Editing a nanobody against a mycobacterial helix-turn-helix protein

The target is a helix-turn-helix domain-containing protein from Mycobacteriaceae, or possibly one domain of it: MTPVSDPSAIDLARRLGSLLAALRQERKLTQEQVAEAAGISRNHLQLLESGLSNRSGAPANPRLSTLIALAQVLGTDVPTVVRSVFNAADSHVPERLEPTIAVWSKELFSQ

The starting binder is a nanobody of 113 residues: DVQLVESGGGLVQPGGSLRLSCAASESLFRFFVMAWYRQGPGEQRELVAVITSDGRTEYADSVKGRFTISRDNAKNMVYLLMSNLRPEDTAVYYCNRINGGPWGQGTQVTVSS

Backbone model:
């Protein structure tokens, strides 16, 4: 396992949490509003924003489905979030999310 | 508070073109998926076009091939180039983040038959 320019899991979790909180605050949304819309508990979002998982201080490691839901609620997309967390140094990550974007945009237009 | 200022609307003949602009004041603009919406008289607001932060786009079927959404992340701007306009395109046009609010004032587009 030799990640190119990868920060530690702790550093990644902290960057993700900081970004999620910043996007939420820019939108003037509370943790409760975002958590309810994303289908997770408020405590879970609070831990994510602090860089922590539900496991007693371990670094956050949210499921892809949780990231997709949060991105939709916050008005961003997963490729942008992931690129920012890794400082956009790894060009291979965003391309793997293209099918998700297609499904997501179709859902947006059907509403 | 995020402020969204739409402009560029007006009265045009069928078949004409307009370019709408949206100025956003938020510092995290480059992270947001942006969209244009429109609301005709007595209608619900509907999604017209979407653009991701890295420039990928999708369109409502009713406007595909006629409208082009674009963005300039350095200037916090979103654009909608509307071509081959039809009377049914008459609406107030709004930009916003997807799943966003609050809304700006919008810009009126009127296509006279």
């Amino acid at each position: 396992m030799t990640p190119v320019s990868d920060p530690s899991a702790i550093d990644l979790a902290r960057r993700l949490g900081s970004l999620l909180a910043a996007l939420r605050q820019e939108r003037k949304l509370t943790q409760e509003q975002v958590a309810e819309a994303a289908g997770i508990s408020r405590n879970h979002l609070q831990l994510l924003e602090s860089g922590l998982s539900n496991r007693s201080g371990a670094p956050a490691n949210p499921r892809l489905s949780t990231l997709i839901a949060l991105a939709q609620v916050l008005g961003t997309d997963v490729p942008t979030v992931v690129r920012s967390v890794f400082n956009a140094a790894d060009s291979h990550v965003p391309e793997r999310l293209e099918p998700t974007i297609a499904v997501w945009s179709k859902e947006l237009f059907s509403q | 508070d995020v402020q969204l200022v739409e402009s560029g609307g007006g009265l045009v003949q069928p078949g004409g073109s307009l370019r709408l602009s949206c100025a956003a004041s938020e510092s995290l603009f480059r992270f947001f998926v942006m969209a244009w919406y429109r609301q005709g008289p007595g209608e619900q607001r509907e999604l017209v076009a979407v653009i991701t932060s890295d420039g990928r786009t999708e369109y409502a079927d009713s406007v595909k091939g006629r409208f082009t959404i674009s963005r300039d992340n350095a200037k916090n701007m979103v654009y909608l180039l509307m071509s081959n306009l039809r009377p049914e395109d008459t609406a107030v046009y709004y930009c916003n983040r997807i799943n966003g609010g609050p809304w700006g004032q919008g810009t009126q587009v009127t296509v006279s038959s």

The site includes a target helix bearing Leu19, Ala22 and Leu23 beside the charged Glu26 and Arg27, a loop from Gly75 to Asp77, and a helical stretch with Pro79, Thr80, Arg83 and Ser84. Numbering is sequential along each chain and follows no antibody scheme. All structures here are predictions, and the binding outcomes are computed from them, not measured. Each mutant is made from the working design, meaning the best one so far.

The first mutant changes serine 27 to tyrosine, phenylalanine 32 to tryptophan and glutamate 58 to tryptophan. Ser27 grazes target Glu26, Phe32 rests against target Leu23, Glu26, Arg27 and Gly75, and Glu58 meets target Ser105. Predicted binding is weaker, with no reliable placement of the nanobody. Three larger rings may be too much to accommodate.

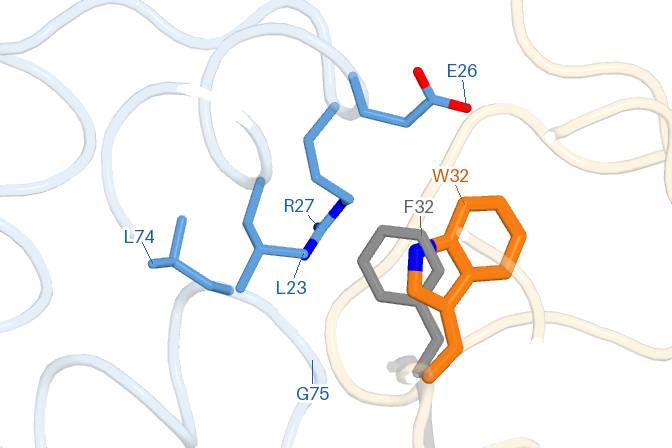
Phenylalanine 32 to tryptophan near target Leu23, Glu26 and Arg27, with the old side chain gray, the new one orange and target residues blue. In every panel, a dashed line is a polar contact in that particular model; the description keeps to bonds found in a majority of the models.

Next come valine 33 to glutamine and glutamate 58 to asparagine. Val33, in the CDR1 loop, forms a backbone hydrogen bond with target Gly75 and lies against Thr76, Asp77 and Trp104, while Glu58 touches target Ser105. The pair weakens predicted binding and leaves the pose uncertain. A polar glutamine may suit this close-fitting spot poorly.

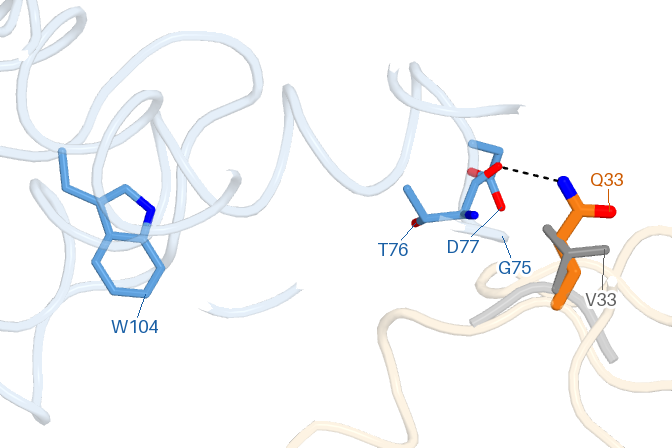
Valine 33 to glutamine beside target Gly75, Thr76, Asp77 and Trp104.

Another mutant takes arginine 56 to tyrosine, glutamate 58 to valine and glycine 101 to tyrosine. Arg56 skims target Asp77, Pro79, Glu98 and Ile101, Glu58 meets target Ser105, and Gly101 brushes target Arg27. Binding is predicted to be weaker. No dependable complex emerges, and these modest contacts do not explain why.

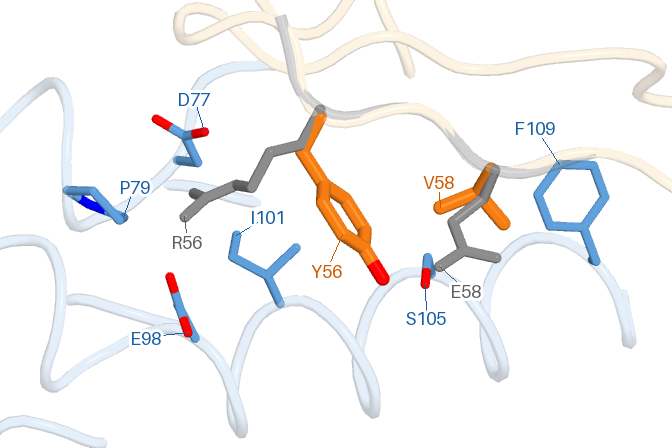
Arginine 56 to tyrosine and glutamate 58 to valine, with target Asp77, Ile101 and Ser105.

Leucine 28 to glutamine is paired with glycine 100 to glutamate. Leu28 lies on target Ala22, Leu23 and Glu26, and Gly100 just reaches target Arg27. Predicted binding weakens, and the pose is unresolved. Glutamine probably covers the helix's nonpolar patch less well than leucine, though either edit could be responsible.

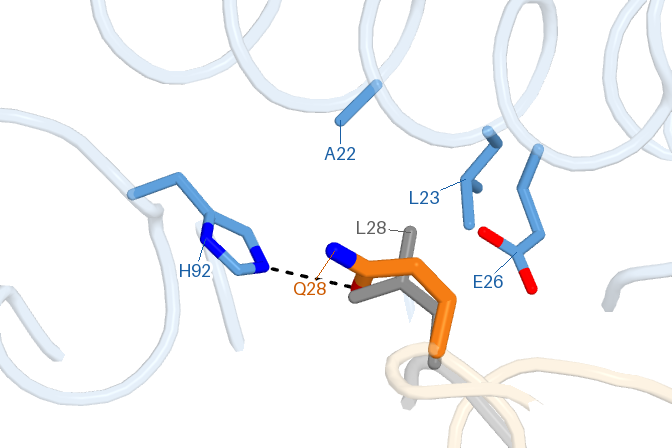
Leucine 28 to glutamine beside target Ala22, Leu23 and Glu26.

Threonine 52 to leucine and arginine 97 to tyrosine alter residues that touch target Ile101 and Arg27, respectively. The result is weaker predicted binding, without a trustworthy pose. Separating two positive charges might seem helpful, but any benefit from removing the binder's arginine appears to be outweighed.

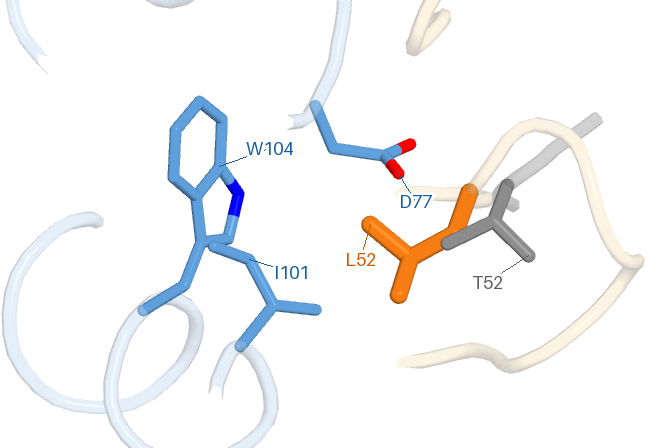
Threonine 52 to leucine near target Asp77, Ile101 and Trp104.

The next edits are arginine 30 to tryptophan and isoleucine 98 to histidine. Arg30 lightly touches target Thr80, while Ile98, in CDR3, sits against target Gly75, Trp104 and Leu108. Predicted binding is weaker and the nanobody has no clear placement, so the cause remains open.

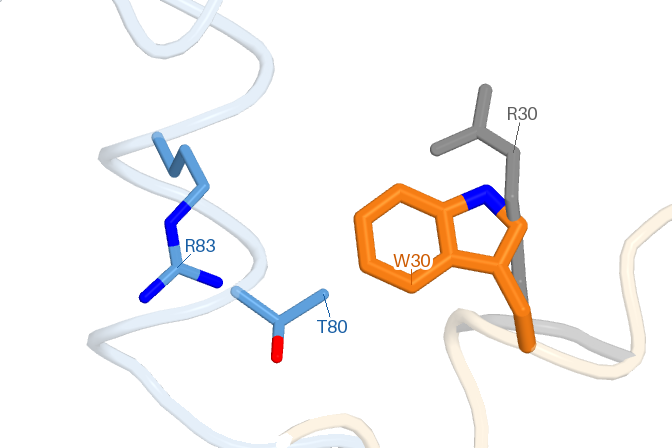
Arginine 30 to tryptophan near target Thr80 and Arg83.

Valine 33 to arginine and isoleucine 98 to glycine change two residues that both contact target Gly75 and Trp104. This mutant has weaker predicted binding and no settled pose. Arginine may be too long and polar to lie against the target loop, and glycine may loosen CDR3.

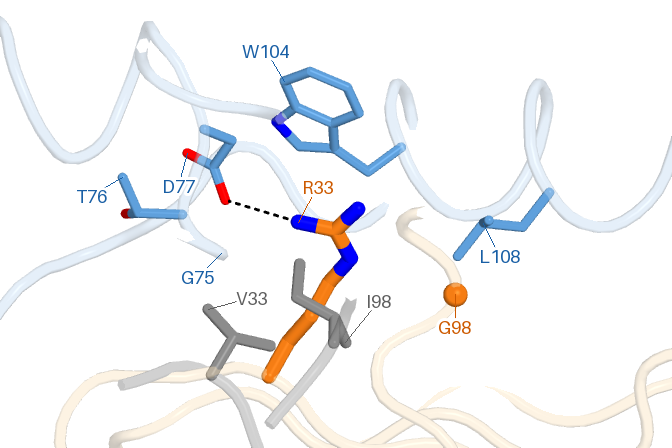
Valine 33 to arginine and isoleucine 98 to glycine, with target Gly75, Thr76, Trp104 and Leu108.

Glutamate 26 to isoleucine comes with leucine 28 to phenylalanine and glycine 100 to glutamate. The binder's Glu26 touches the target's own Glu26, Leu28 covers target Ala22, Leu23 and Glu26, and Gly100 grazes target Arg27. Predicted binding comes out weaker, with the pose in doubt. Both Leu28 replacements have come with Glu100, so their effects cannot be separated from its effect.

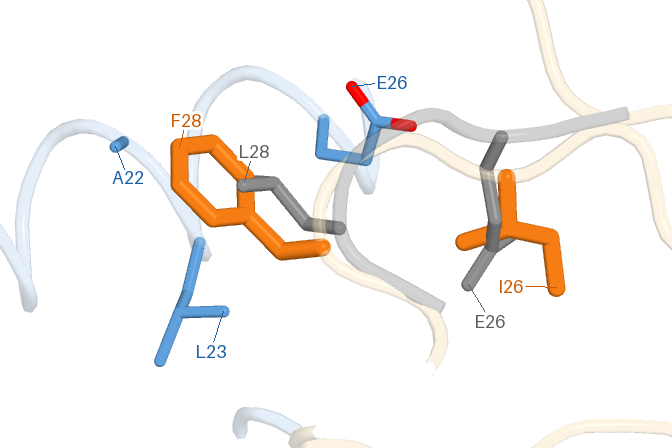
Leucine 28 to phenylalanine and glutamate 26 to isoleucine, beside target Ala22, Leu23 and Glu26.

The next mutant changes phenylalanine 31 to glutamate, valine 33 to isoleucine and aspartate 54 to leucine. Phe31 touches target Leu19, Leu23, Thr80 and Ser84, and Val33 lies along the target loop. Asp54, in CDR2, forms a salt bridge with target Arg83 but sits near the like-charged Asp77. Predicted binding is far stronger, and this becomes the working design.

Glu31 still touches both target leucines, keeps a backbone hydrogen bond to Thr76 and adds a hydrogen bond to Ser84. Ile33 retains the backbone bond with target Gly75, and Leu54 rests on target Pro79 and Arg83. The binder's Ser53 switches its hydrogen bond from target Thr80 to Arg83. Trading charge repulsion for nonpolar contact at 54 and gaining a polar partner at 31 are plausible reasons, though no edit is tested alone.

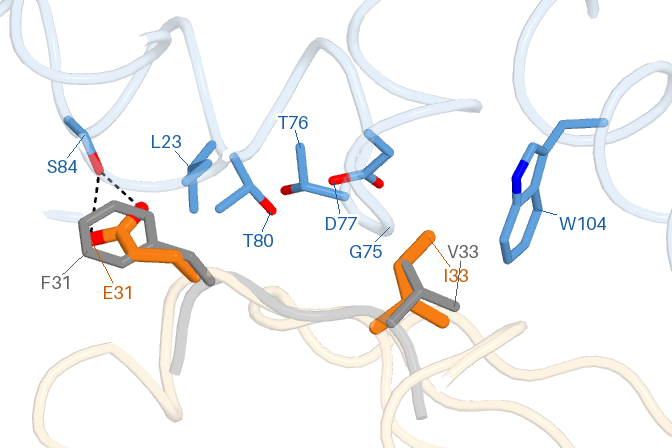
Phenylalanine 31 to glutamate and valine 33 to isoleucine, with target Leu23, Gly75, Thr76 and Ser84.

Phenylalanine 32 to tyrosine is tried with isoleucine 98 to glutamate. Phe32 contacts target Leu23, Glu26 and Arg27, while Ile98 touches target Gly75 and bonds through its backbone to Arg27. Predicted binding is stronger, and both edits carry forward. The pose shifts: Tyr32 stays on target Leu23 and hydrogen bonds to target Glu26, as do the binder's Ser27 and the backbone of Leu28. Glu98 hardly reaches target Gly75, so tyrosine's added hydroxyl is the likelier explanation, though an unproven one.

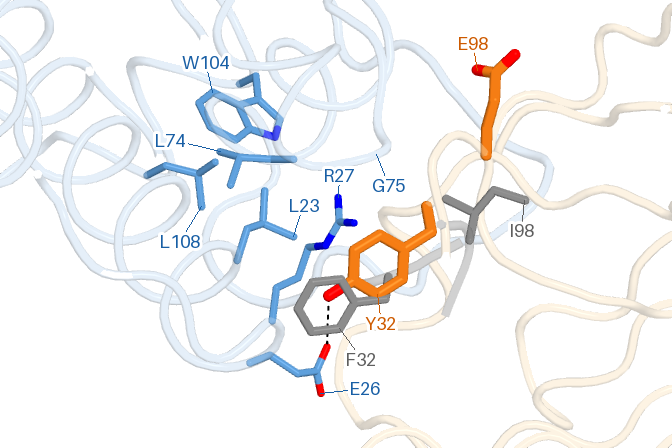
Phenylalanine 32 to tyrosine and isoleucine 98 to glutamate, near target Leu23, Glu26, Arg27 and Gly75.

Glutamate 31 to phenylalanine accompanies serine 53 to asparagine. Glu31 links target Leu19 and Leu23 with Thr76 and Ser84, and Ser53 touches target Thr80 and bonds to Arg83. Predicted binding becomes far weaker, with no credible pose. Phenylalanine's side chain cannot hydrogen bond to Ser84, and asparagine may crowd the helix.

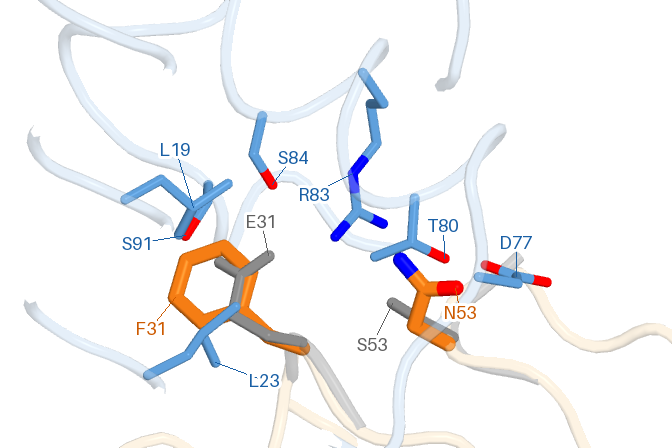
Glutamate 31 to phenylalanine and serine 53 to asparagine, with target Leu19, Leu23, Thr80, Arg83 and Ser84.

Tyrosine 32 to phenylalanine and leucine 54 to glycine follow. Tyr32 bonds to target Glu26, and Leu54 covers target Pro79 and Arg83. Binding is predicted to be much weaker. Phe32 still lies on the helix, but the hydrogen bonds to target Glu26 from binder positions 27, 28 and 32 vanish, and Gly54 makes no consistent contact. Both losses probably matter.

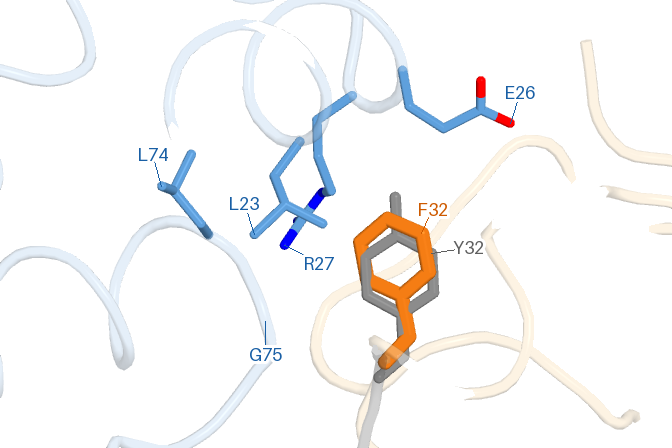
Tyrosine 32 to phenylalanine beside target Leu23, Glu26 and Arg27.

Next are glutamate 26 to glycine and serine 53 to glycine. The binder's Glu26 sits near target Glu26, while Ser53 contacts target Thr80 and Arg83. Predicted binding strengthens, making this the working design. Gly53 bonds through its backbone to both Thr80 and Arg83, and binder Val2 now touches target Glu26, although Ser27 and Leu28 lose their hydrogen bonds there. Glycine may let CDR2 sit closer at 53 while relieving repulsion at 26.

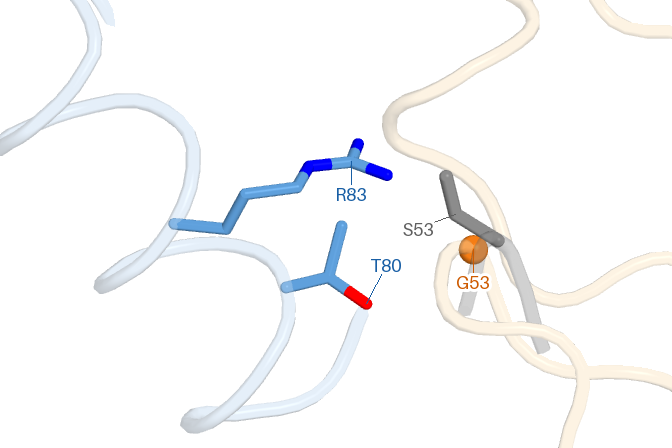
Serine 53 to glycine beside target Thr80 and Arg83.

Serine 27 to alanine is combined with arginine 97 to asparagine. Ser27 now only brushes target Glu26, and Arg97 lies against target Arg27. Predicted binding is weaker. Ala27 gains a backbone bond to target Glu26, but Asn97 scarcely reaches Arg27, suggesting that arginine's long side chain offers useful contact despite its charge.

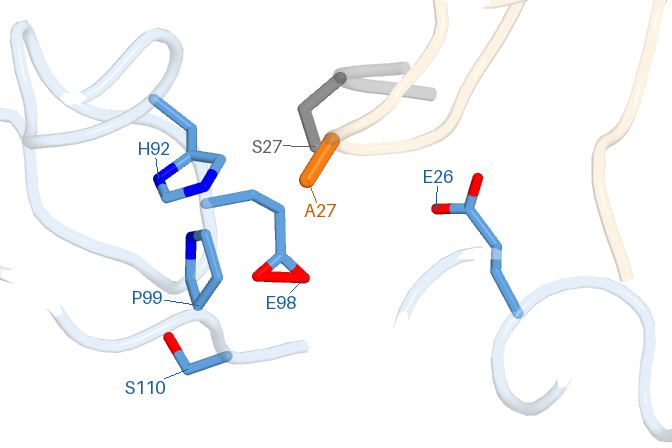
Serine 27 to alanine, with target Glu26 and His92.

Another mutant changes glutamate 31 to serine, glycine 53 to tyrosine and arginine 97 to tryptophan. Glu31 spans target Leu19, Leu23 and Ser84, Gly53 bonds to target Thr80 and Arg83, and Arg97 touches target Arg27. Predicted binding is far weaker, and no reliable pose remains. Serine may be too short to replace glutamate, and a ring at 53 probably lacks room.

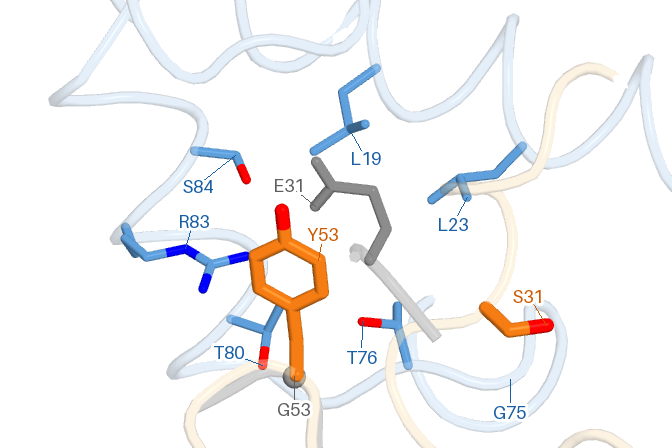
Glutamate 31 to serine and glycine 53 to tyrosine, near target Leu23, Thr80, Arg83 and Ser84.

Arginine 30 to isoleucine comes with glycine 100 to arginine. Arg30 makes a backbone hydrogen bond to target Arg83 despite their like charges, and Gly100 grazes target Arg27. Predicted binding weakens sharply, leaving the placement uncertain. Isoleucine could disturb the CDR1 backbone, or the new arginine could repel target Arg27. Since glutamate at 100 also appears in losing mutants, glycine's flexibility may matter more than charge.

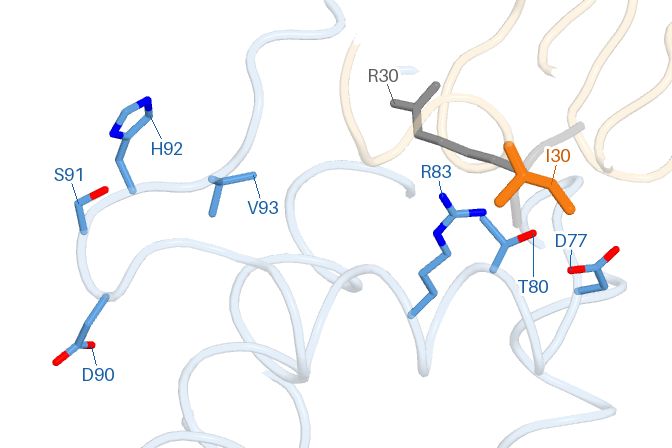
Arginine 30 to isoleucine, with target Asp77, Thr80 and Arg83.

Tyrosine 32 to lysine, isoleucine 33 to proline and leucine 54 to isoleucine are tried together. Tyr32 contacts target Leu23 and Glu26, Ile33 pairs with the backbone of target Gly75, and Leu54 covers target Pro79, Thr80 and Arg83. The outcome is far weaker predicted binding, with no convincing complex. Proline lacks a backbone amide hydrogen and may break the pairing with Gly75, while lysine gives up the ring that lay on Leu23.

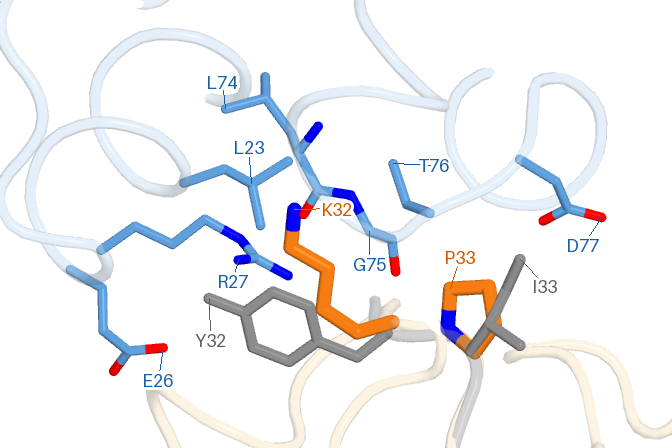
Tyrosine 32 to lysine and isoleucine 33 to proline, beside target Leu23, Glu26, Gly75 and Thr76.

Isoleucine 33 to leucine is paired with glycine 100 to leucine. Ile33 bonds to target Gly75 and touches Thr76, and Gly100 skims target Arg27. Predicted binding is weaker. Leu33 keeps those contacts and adds target Asp77, Tyr32 gains contact too, and Leu100 remains peripheral, so the contacts do not explain the loss.

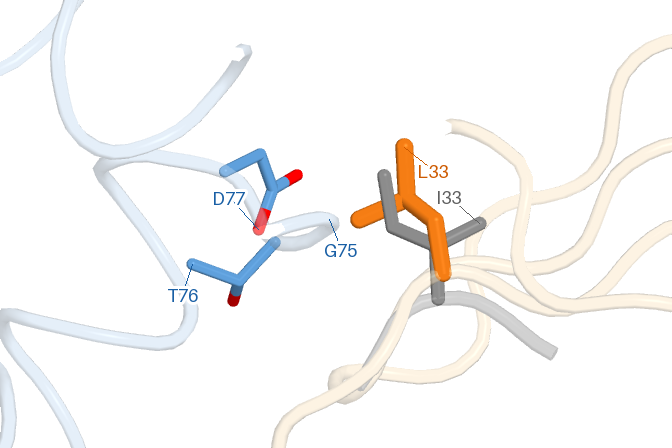
Isoleucine 33 to leucine beside target Gly75, Thr76 and Asp77.

The best design overall carries Gly26, Glu31, Tyr32, Ile33, Gly53, Leu54 and Glu98. Its interface is confidently modelled, and its predicted binding is far stronger than at the start. Its sequence is: DVQLVESGGGLVQPGGSLRLSCAASGSLFREYIMAWYRQGPGEQRELVAVITGLGRTEYADSVKGRFTISRDNAKNMVYLLMSNLRPEDTAVYYCNRENGGPWGQGTQVTVSS

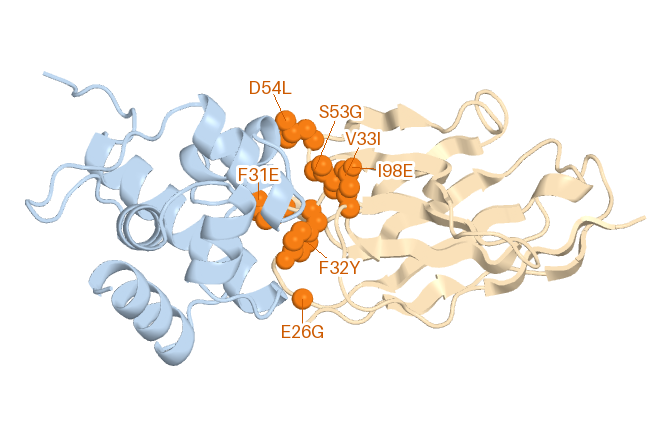
The whole final complex, with the target pale blue, the binder pale orange and side chains that differ from the start as orange spheres.

The predictions favor a binder whose CDR1 covers the target's Leu19, Ala22 and Leu23 and hydrogen bonds around that patch. That means leucine at 28, glutamate at 31 reaching target Ser84, and tyrosine at 32 reaching target Glu26. Position 33 suits a branched nonpolar residue, isoleucine in the best design, whose backbone pairs with target Gly75. In CDR2, they favor glycine at 53 against target Thr80 and Arg83, and leucine at 54 over Pro79. In CDR3, the long Arg97 side chain and the backbones of 98 and 99 hold target Arg27.

The predictions disfavor bulk at 53, proline or long polar side chains at 33, stripping the side chain from 54, and replacing Arg97 or Gly100. Acidic residues at 26 and 54, close to the target's Glu26 and Asp77, also seem best avoided. Because every mutant combines edits, each of these preferences remains an inference.